Interviewer: Which surface of the target does the binder cover?

Designer: A helix and the neighbouring strand and loops on hydroxymyristoyl-ACP dehydratase from Acetobacteraceae. A 94-residue minibinder lays its four-stranded sheet across this largely nonpolar patch. Every structure and binding effect here is a computational prediction, with no experimental measurement behind it.

Interviewer: The target sequence is: MSDGPWTARFRVPADHPCLPGHFPGRPVVPGVVLLDHVMQAAQAAGLAGAGPGATARLPAAKFLRPVGPEEEVELTLRRTATGRLAFAGSVAGTPAFQGELA

The starting binder is: MLPIIKESELTEEERELLKKAMIITVEEYEGKIKYVSVGIYPKPEDKEKVRKLAKKLAKKLAKKLSKKGYDGVTIVLMVRDENGKVTAEVIYSN

Computed backbone of the complex, before any changes:
């Protein structure tokens, strides 16, 4: 566990308020919601590098495919050589987003 | 990460709102679609005041970003209740 990678799993339920209007006929979980889950997972694992009070510290993210309602995200976190926290999320083995927390 | 917009291009009110933003990111799909996503965490008692301000900010921000080649903006209110549970609500999407 302490040697990483650290893993977590989450899903956004179909009735979640982040879905209506985003987008009509094609519900997609907003990227900032996915990143909020990354920050929660980092805190739960004791990997405080970008605490909940930090502002605009996550510009280094790529979104590779949309994440839909009820899709289970497998999240992996690891510490980089420079001490930053790298994250990657996948859905059914397909990469969905990745990046680094400062 | 690309700077979304310079502070000198923001009004004082817009700067104050963005200080409450915890997450600002660019969503780019298939190299063609670029959305700026902003996650704002108001206190529960400020939710409606912040919602109105954020909707006002979103239209101005979307216009400024359109001039910079972004396709739109999505603003999400993330309200943390007294138990620490976060509820995320899309309040603007272009």
């Amino acid at each position: 566990m302490s040697d990483g990678p650290w893993t977590a799993r989450f899903r956004v339920p179909a009735d979640h308020p982040c879905l209506p209007g985003h987008f009509p006929g094609r519900p997609v979980v907003p990227g900032v919601v996915l990143l909020d889950h990354v920050m929660q997972a980092a805190q739960a694992a004791g990997l405080a590098g970008a605490g909940p009070g930090a502002t605009a510290r996550l510009p280094a993210a790529k979104f590779l495919r949309p994440v839909g309602p009820e899709e289970e995200v497998e999240l992996t976190l690891r510490r980089t050589a420079t001490g930053r926290l790298a994250f990657a999320g996948s859905v059914a083995g397909t990469p969905a987003f990745q990046g680094e927390l400062a | 990460m690309l700077p979304i917009i310079k502070e000198s291009e923001l009004t004082e009110e817009e700067r104050e709102l963005l200080k409450k933003a915890m997450i600002i990111t660019v969503e780019e799909y298939e190299g063609k679609i670029k959305y700026v996503s902003v996650g704002i965490y108001p206190k529960p008692e400020d939710k409606e005041k912040v919602r109105k301000l954020a909707k006002k900010l979103a239209k101005k921000l979307a216009k400024k970003l359109s001039k910079k080649g972004y396709d739109g903006v999505t603003i999400v209110l993330m309200v943390r209740d007294e138990n620490g549970k976060v509820t995320a609500e899309v309040i603007y999407s272009n």

Each trial mutates the baseline, meaning the best binder so far, and is compared with it. What does A21Y do?

Designer: Predicted affinity is about the same, so the baseline stays. Binder Ala21, in a loop, only grazes target Ala54 and Thr55, and the larger tyrosine finds no lasting partner.

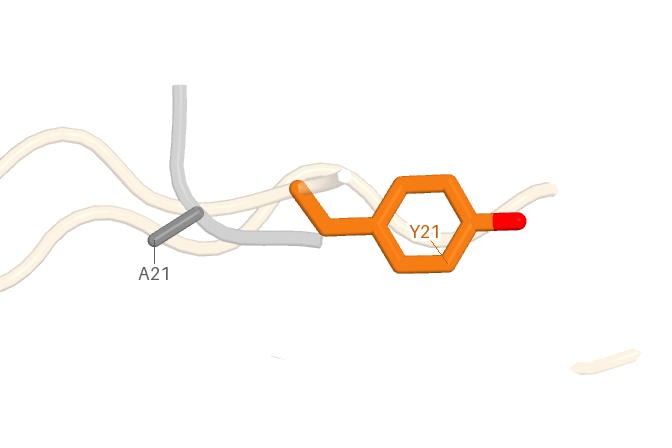
A21Y, with the old side chain gray and the new one orange; target residues, blue in close-ups, are too distant to appear here. Dashes in these pictures mark polar contacts in a single prediction; the description keeps to bonds found in a majority of the models.

Interviewer: What about E27R with Y35L?

Designer: The pair is expected to hurt. On the binder's first strand, Glu27 hydrogen-bonds to the backbone of target Gly31, and arginine loses that bond. On the second, leucine hardly reaches target Phe23, where Tyr35 rests. Either loss could be responsible.

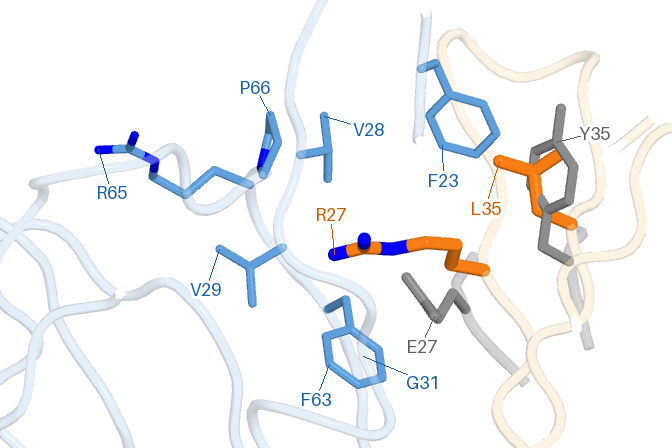
E27R and Y35L, with target residues including Phe23, Gly31 and Phe63.

Interviewer: And G39V with E89Y?

Designer: Predicted affinity falls. In the baseline, binder Gly39 brushes target Val32, and Glu89 on the binder's fourth strand lies against target Pro17. The mutant cannot be placed reliably, so crowding by the new valine is only a guess.

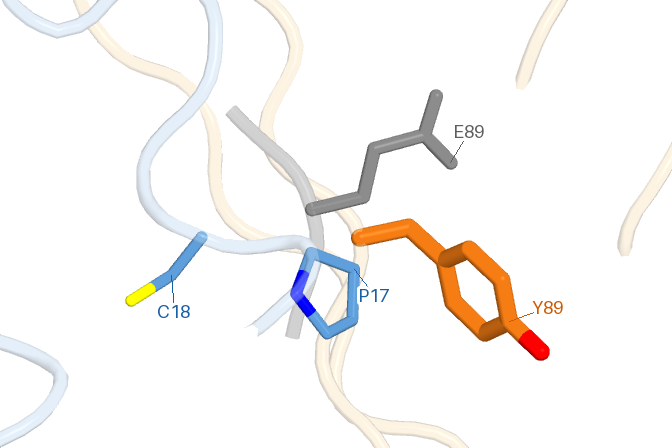
E89Y beside target Pro17 and Cys18.

Interviewer: How does A21I fare?

Designer: It is expected to be neutral. Like tyrosine, isoleucine makes no persistent contact from this loop, suggesting that extra bulk here has little to engage.

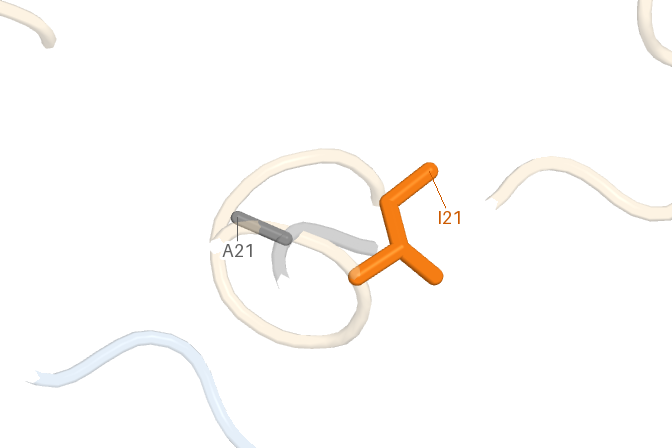
A21I, with no target residue near enough to draw.

Interviewer: What happens with M1R, E27W, S37K and V90I together?

Designer: Predicted affinity falls sharply, and no dependable binding arrangement emerges. Binder Met1 has no regular partner, but the other sites do: Glu27 meets target Gly31, Ser37 meets target Val32, and Val90 pairs with the backbone of target Pro17. A bulky tryptophan or a charged lysine may fit poorly there, though neither is tested alone.

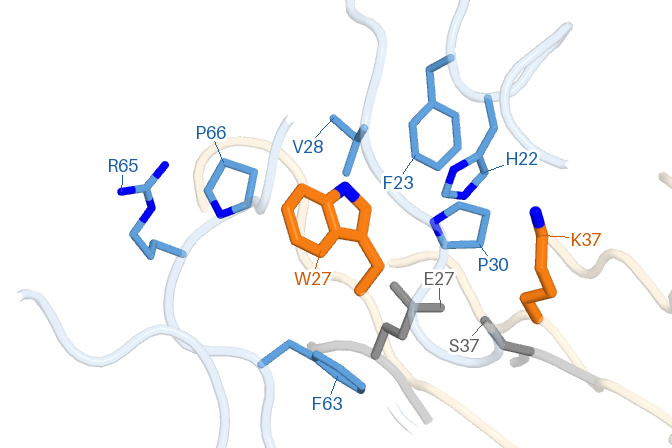
E27W and S37K, with target residues including His22, Phe23, Pro30 and Phe63.

Interviewer: And M1I with G39M?

Designer: This is expected to hurt, and the binder's placement is again uncertain. Both trials that enlarge binder Gly39 fare badly, hinting at limited room near target Val32, but each includes another mutation.

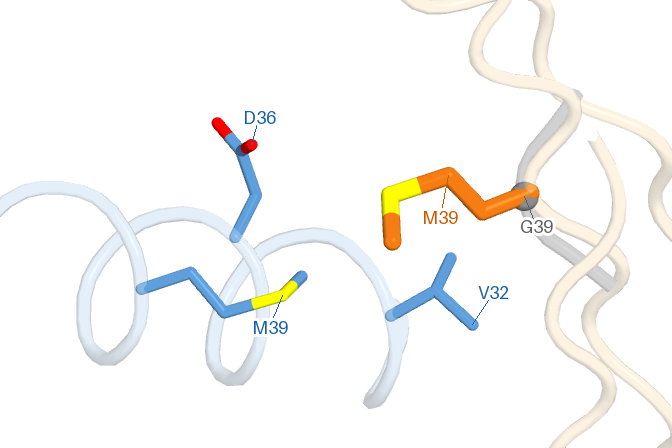
G39M near target Val32, Asp36 and Met39.

Interviewer: What comes of A21W, Y35Q, V76I and M78G?

Designer: Predicted affinity falls. Binder Gln35 and Ile76 keep their predecessors' partners, and Trp21 only skims the target. On the binder's third strand, Gly78 gives up methionine's contacts with target Val32, Val33 and Asp36. That gap is a plausible cause, and a new salt bridge from binder Arg80 to target Asp36 does not rescue the design.

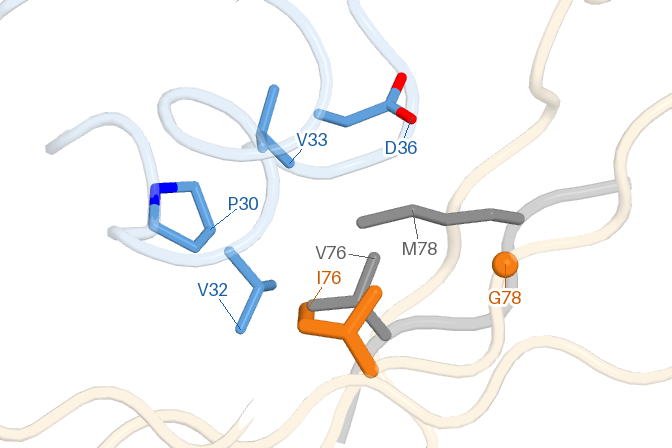
V76I and M78G with target Pro30, Val32, Val33 and Asp36.

Interviewer: How about M1L with A88G?

Designer: Predicted affinity holds about level, leaving the starting design as the baseline. Binder Leu1 just reaches target Ala56. Binder position 88 hydrogen-bonds to target Cys18 backbone to backbone, which glycine can do as well as alanine.

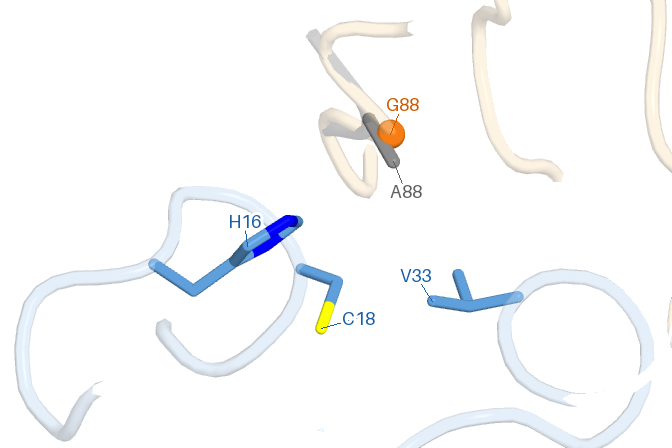
A88G with target His16, Cys18 and Val33.

Interviewer: What does M78Y do?

Designer: Predicted affinity rises, and Tyr78 enters the baseline. It keeps methionine's contact with target Asp36 but leaves target Val32 and Val33. The binder shifts, bringing its Ile33 against target Phe23 and Arg26, and its Tyr35 against target His22. Some other contacts lapse, but the benefit may come from this new seating.

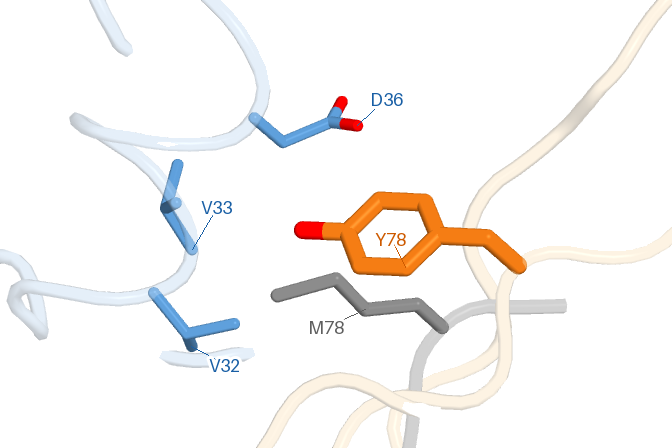
M78Y beside target Val32, Val33 and Asp36.

Interviewer: And M22A with T74I?

Designer: The pair is expected to help, and both carry forward. Binder Ala22 largely gives up methionine's contact with target Met39. On the third strand, Ile74 keeps threonine's contact with target Pro30 and adds target His22, to which binder Glu27 now hydrogen-bonds. A nonpolar side chain may suit those rings better, although the credit cannot be divided between the mutations.

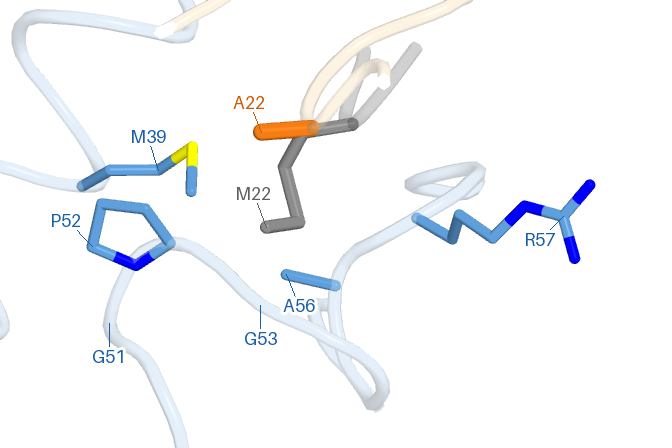
M22A, with target residues including Met39, Ala56 and Arg57.

Interviewer: What about I5F, I23G, E27D and Y92F?

Designer: There is a large fall in predicted affinity. Binder Ile23 nestles against Val32, Leu35, Asp36 and Met39 of the target helix, and glycine has no side chain to fill that space. The shorter Asp27 loses the bond to target His22. Phe92 lacks tyrosine's hydroxyl and loses hydrogen bonds to the target backbone at Pro17, Cys18 and Gly21. Any of these could matter, while binder position 5 stays off the interface.

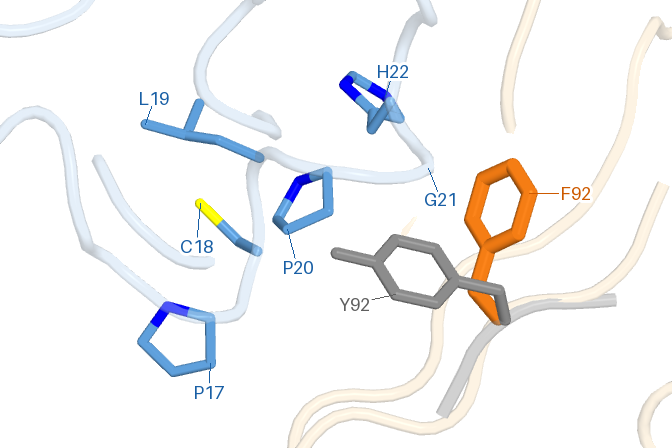
Y92F beside the target loop from Pro17 to His22.

Interviewer: How does A88I compare?

Designer: Predicted affinity is essentially unchanged, so it is not kept. Isoleucine rests on target Pro17, which alanine only grazes, but binder Glu27 loses its bond to target His22. Gains and losses may cancel.

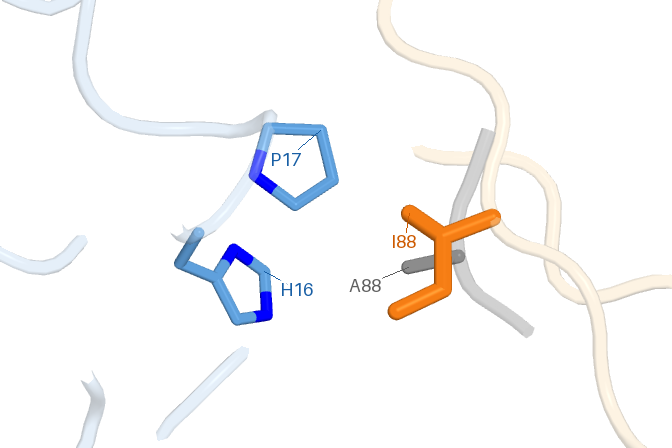
A88I beside target His16 and Pro17.

Interviewer: And Y78N with V90F?

Designer: They are expected to hurt badly. The short Asn78 loses tyrosine's contact with target Asp36. Phe90 adds target His16 to valine's partners, target Pro17 and Cys18, so touching more of that loop is not enough. Letting go of the helix may be the cost, or the ring may fit awkwardly.

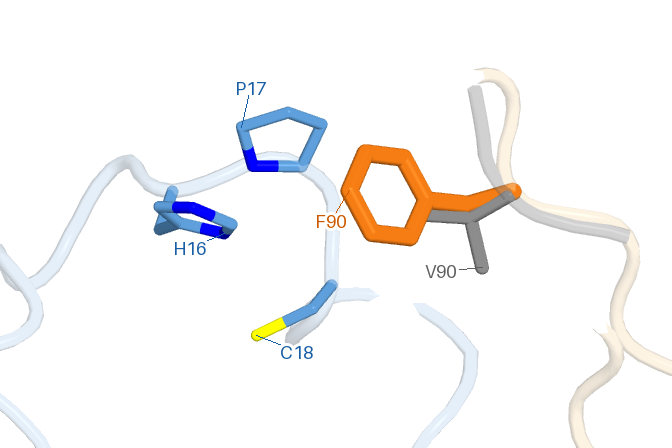
V90F with target His16, Pro17 and Cys18.

Interviewer: What follows from Y35F, Y78H, V90L and Y92S?

Designer: Predicted affinity falls. Binder His78 still reaches target Asp36, but Phe35 loses target His22, and Leu90 trades target Pro17 for Gly21 and His22. Binder Ser92 loses all of tyrosine's hold on that loop, presumably because its hydroxyl sits on too short a side chain. That is a likely contributor.

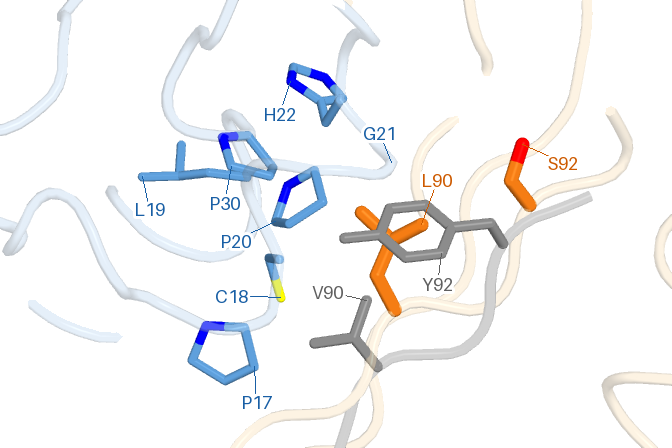
Y92S and V90L with target Pro17 through His22, and Pro30.

Interviewer: What about A58I, Y78K, A88M and E89F?

Designer: Predicted affinity rises, and all four join the baseline. Where binder Tyr78 simply lies against target Asp36, the positively charged lysine also forms a salt bridge. Binder Ile58 and Phe89 make no lasting target contact, Met88 makes only glancing ones, and Tyr92 gains a bond to the backbone of target Leu19. Charge pairing is the most natural explanation, but no trial isolates it.

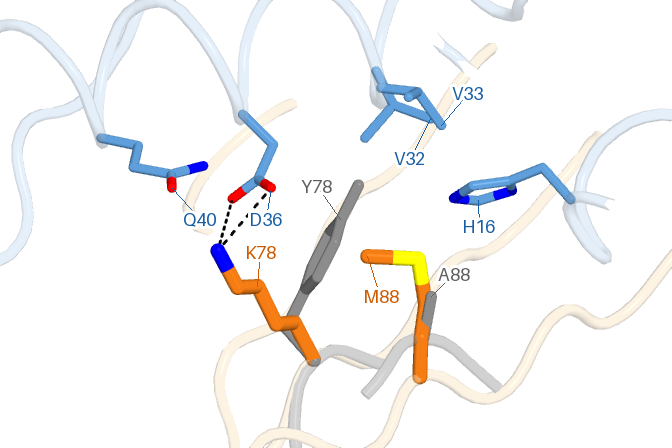
Y78K and A88M, with target residues including His16, Val33 and Asp36.

Interviewer: And I23V, T25V, E27Q and V76I?

Designer: Predicted affinity falls steeply, conservative as they look. Binder Val23 keeps only target Val32 of isoleucine's partners. Gln27 still bonds to target Gly31 but no longer to target His22. Binder Val25 touches more of the helix than threonine does, and Ile76 stays on target Val32, so the contacts point toward positions 23 and 27.

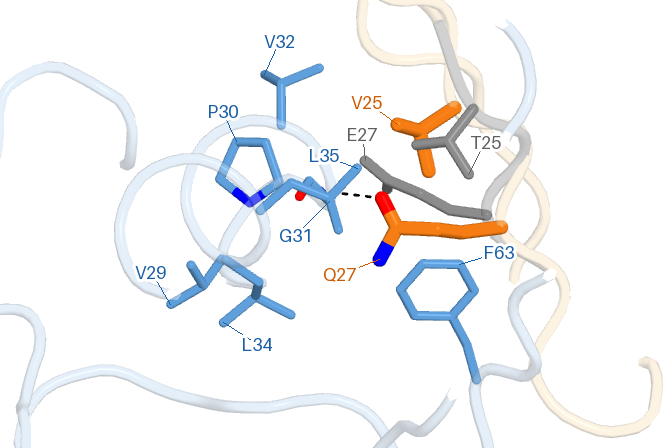
E27Q and T25V, with target residues including Gly31, Val32, Leu35 and Phe63.

Interviewer: How do E28K, Y29D, E30W and V76L fare?

Designer: They are expected to hurt greatly. Binder Asp29 abandons tyrosine's place on target Val28, Arg65 and Pro66. Binder Trp30 takes that place but sacrifices glutamate's salt bridge to target Arg26, and the binder shifts. Its positions 28 and 76 keep their contacts. Covering the same patch from another position apparently does not compensate.

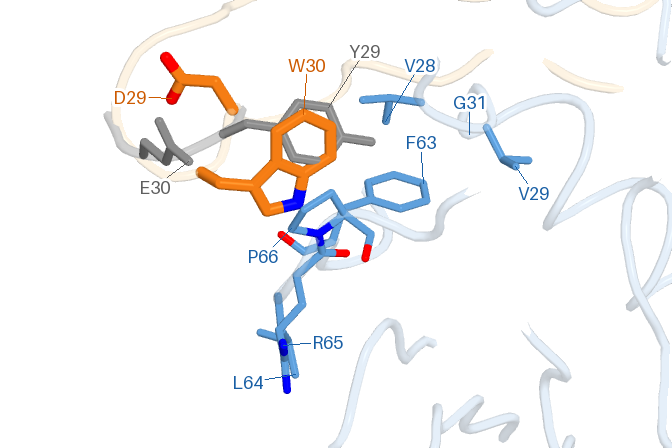
E30W and Y29D, with target residues including Val28, Arg65 and Pro66.

Interviewer: What of A22L, I23A, V26I and E27N?

Designer: This set is expected to hurt. Binder Leu22 gains target Met39 and Ile26 remains peripheral, but Ala23 scarcely reaches the helix, and Asn27 loses the bonds to target His22 and Gly31. Shortening positions 23 and 27 again looks costly, though their effects are entangled.

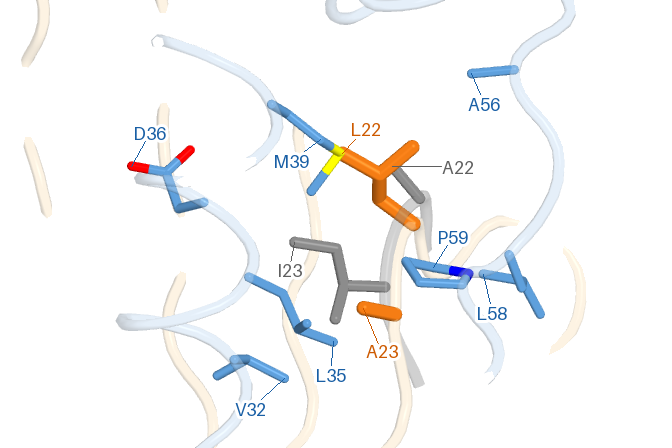
I23A and A22L, with target residues including Val32, Leu35, Asp36 and Met39.

Interviewer: And I23E with E28S?

Designer: Predicted affinity falls a long way. Binder Glu23 keeps target Val32 and Leu35 but loses target Asp36 and Met39, while position 28 only brushes target Phe63 either way. A negative charge among nonpolar side chains and near an aspartate is probably unfavorable. Binder Glu27 also loses its bond to target His22.

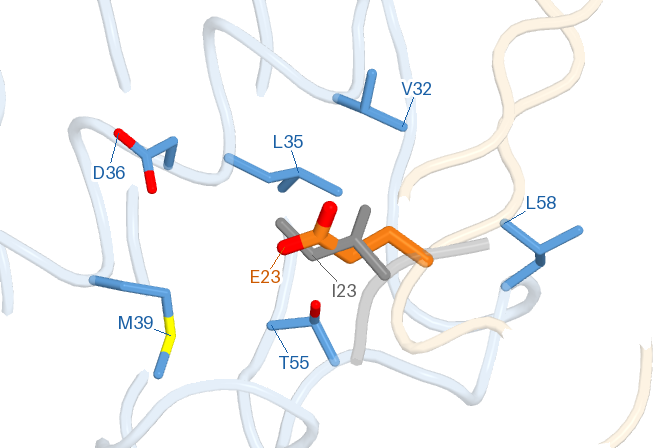
I23E, with target residues including Val32, Leu35, Asp36 and Met39.

Interviewer: Which design is best overall?

Designer: The one carrying M22A, A58I, T74I, M78K, A88M and E89F relative to the start. Its predicted affinity is far higher, and its interface is modelled with confidence. Its sequence is: MLPIIKESELTEEERELLKKAAIITVEEYEGKIKYVSVGIYPKPEDKEKVRKLAKKLIKKLAKKLSKKGYDGVIIVLKVRDENGKVTMFVIYSN

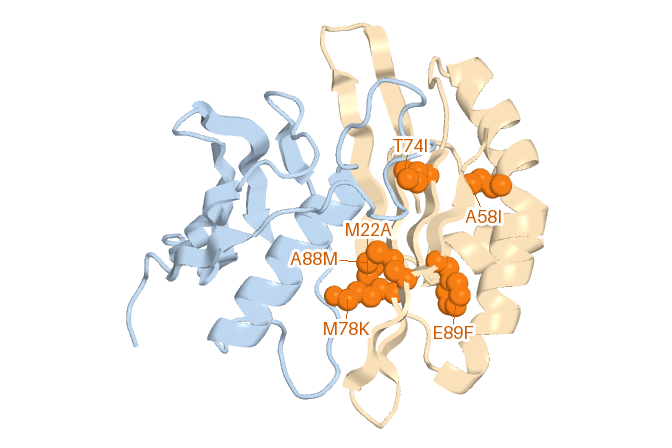
The whole final complex, with the target pale blue, the binder pale orange and side chains that differ from the start as orange spheres.

Interviewer: So what does this target want from a binder?

Designer: The predictions favor a sheet that covers the target helix with nonpolar side chains and meets the surrounding polar groups precisely. At the helix, that means isoleucine at binder position 23, with Thr25, Ser37 and Val76 alongside. Target Asp36 appears best served by a long side chain at binder position 78, lysine in the best design, plus a hydrogen bond from binder Tyr41.

At the loops, they favor binder Glu27 bonding to target His22 and Gly31, binder Ile74 against target His22 and Pro30, and binder Tyr92 reaching the target backbone around Cys18. Binder Tyr29 and Tyr35 supply aromatic cover for target Pro66 and Phe23 respectively, and binder Glu30 pairs with target Arg26.

They disfavor binders that shrink or charge position 23, replace Glu27, enlarge Gly39, put a short side chain at 78, or remove Tyr29 or Tyr92. Extra bulk alone at 21 or 88 is expected to offer little. Most of these preferences are inferred from mutations made in groups, so the overall pattern is firmer than any single assignment.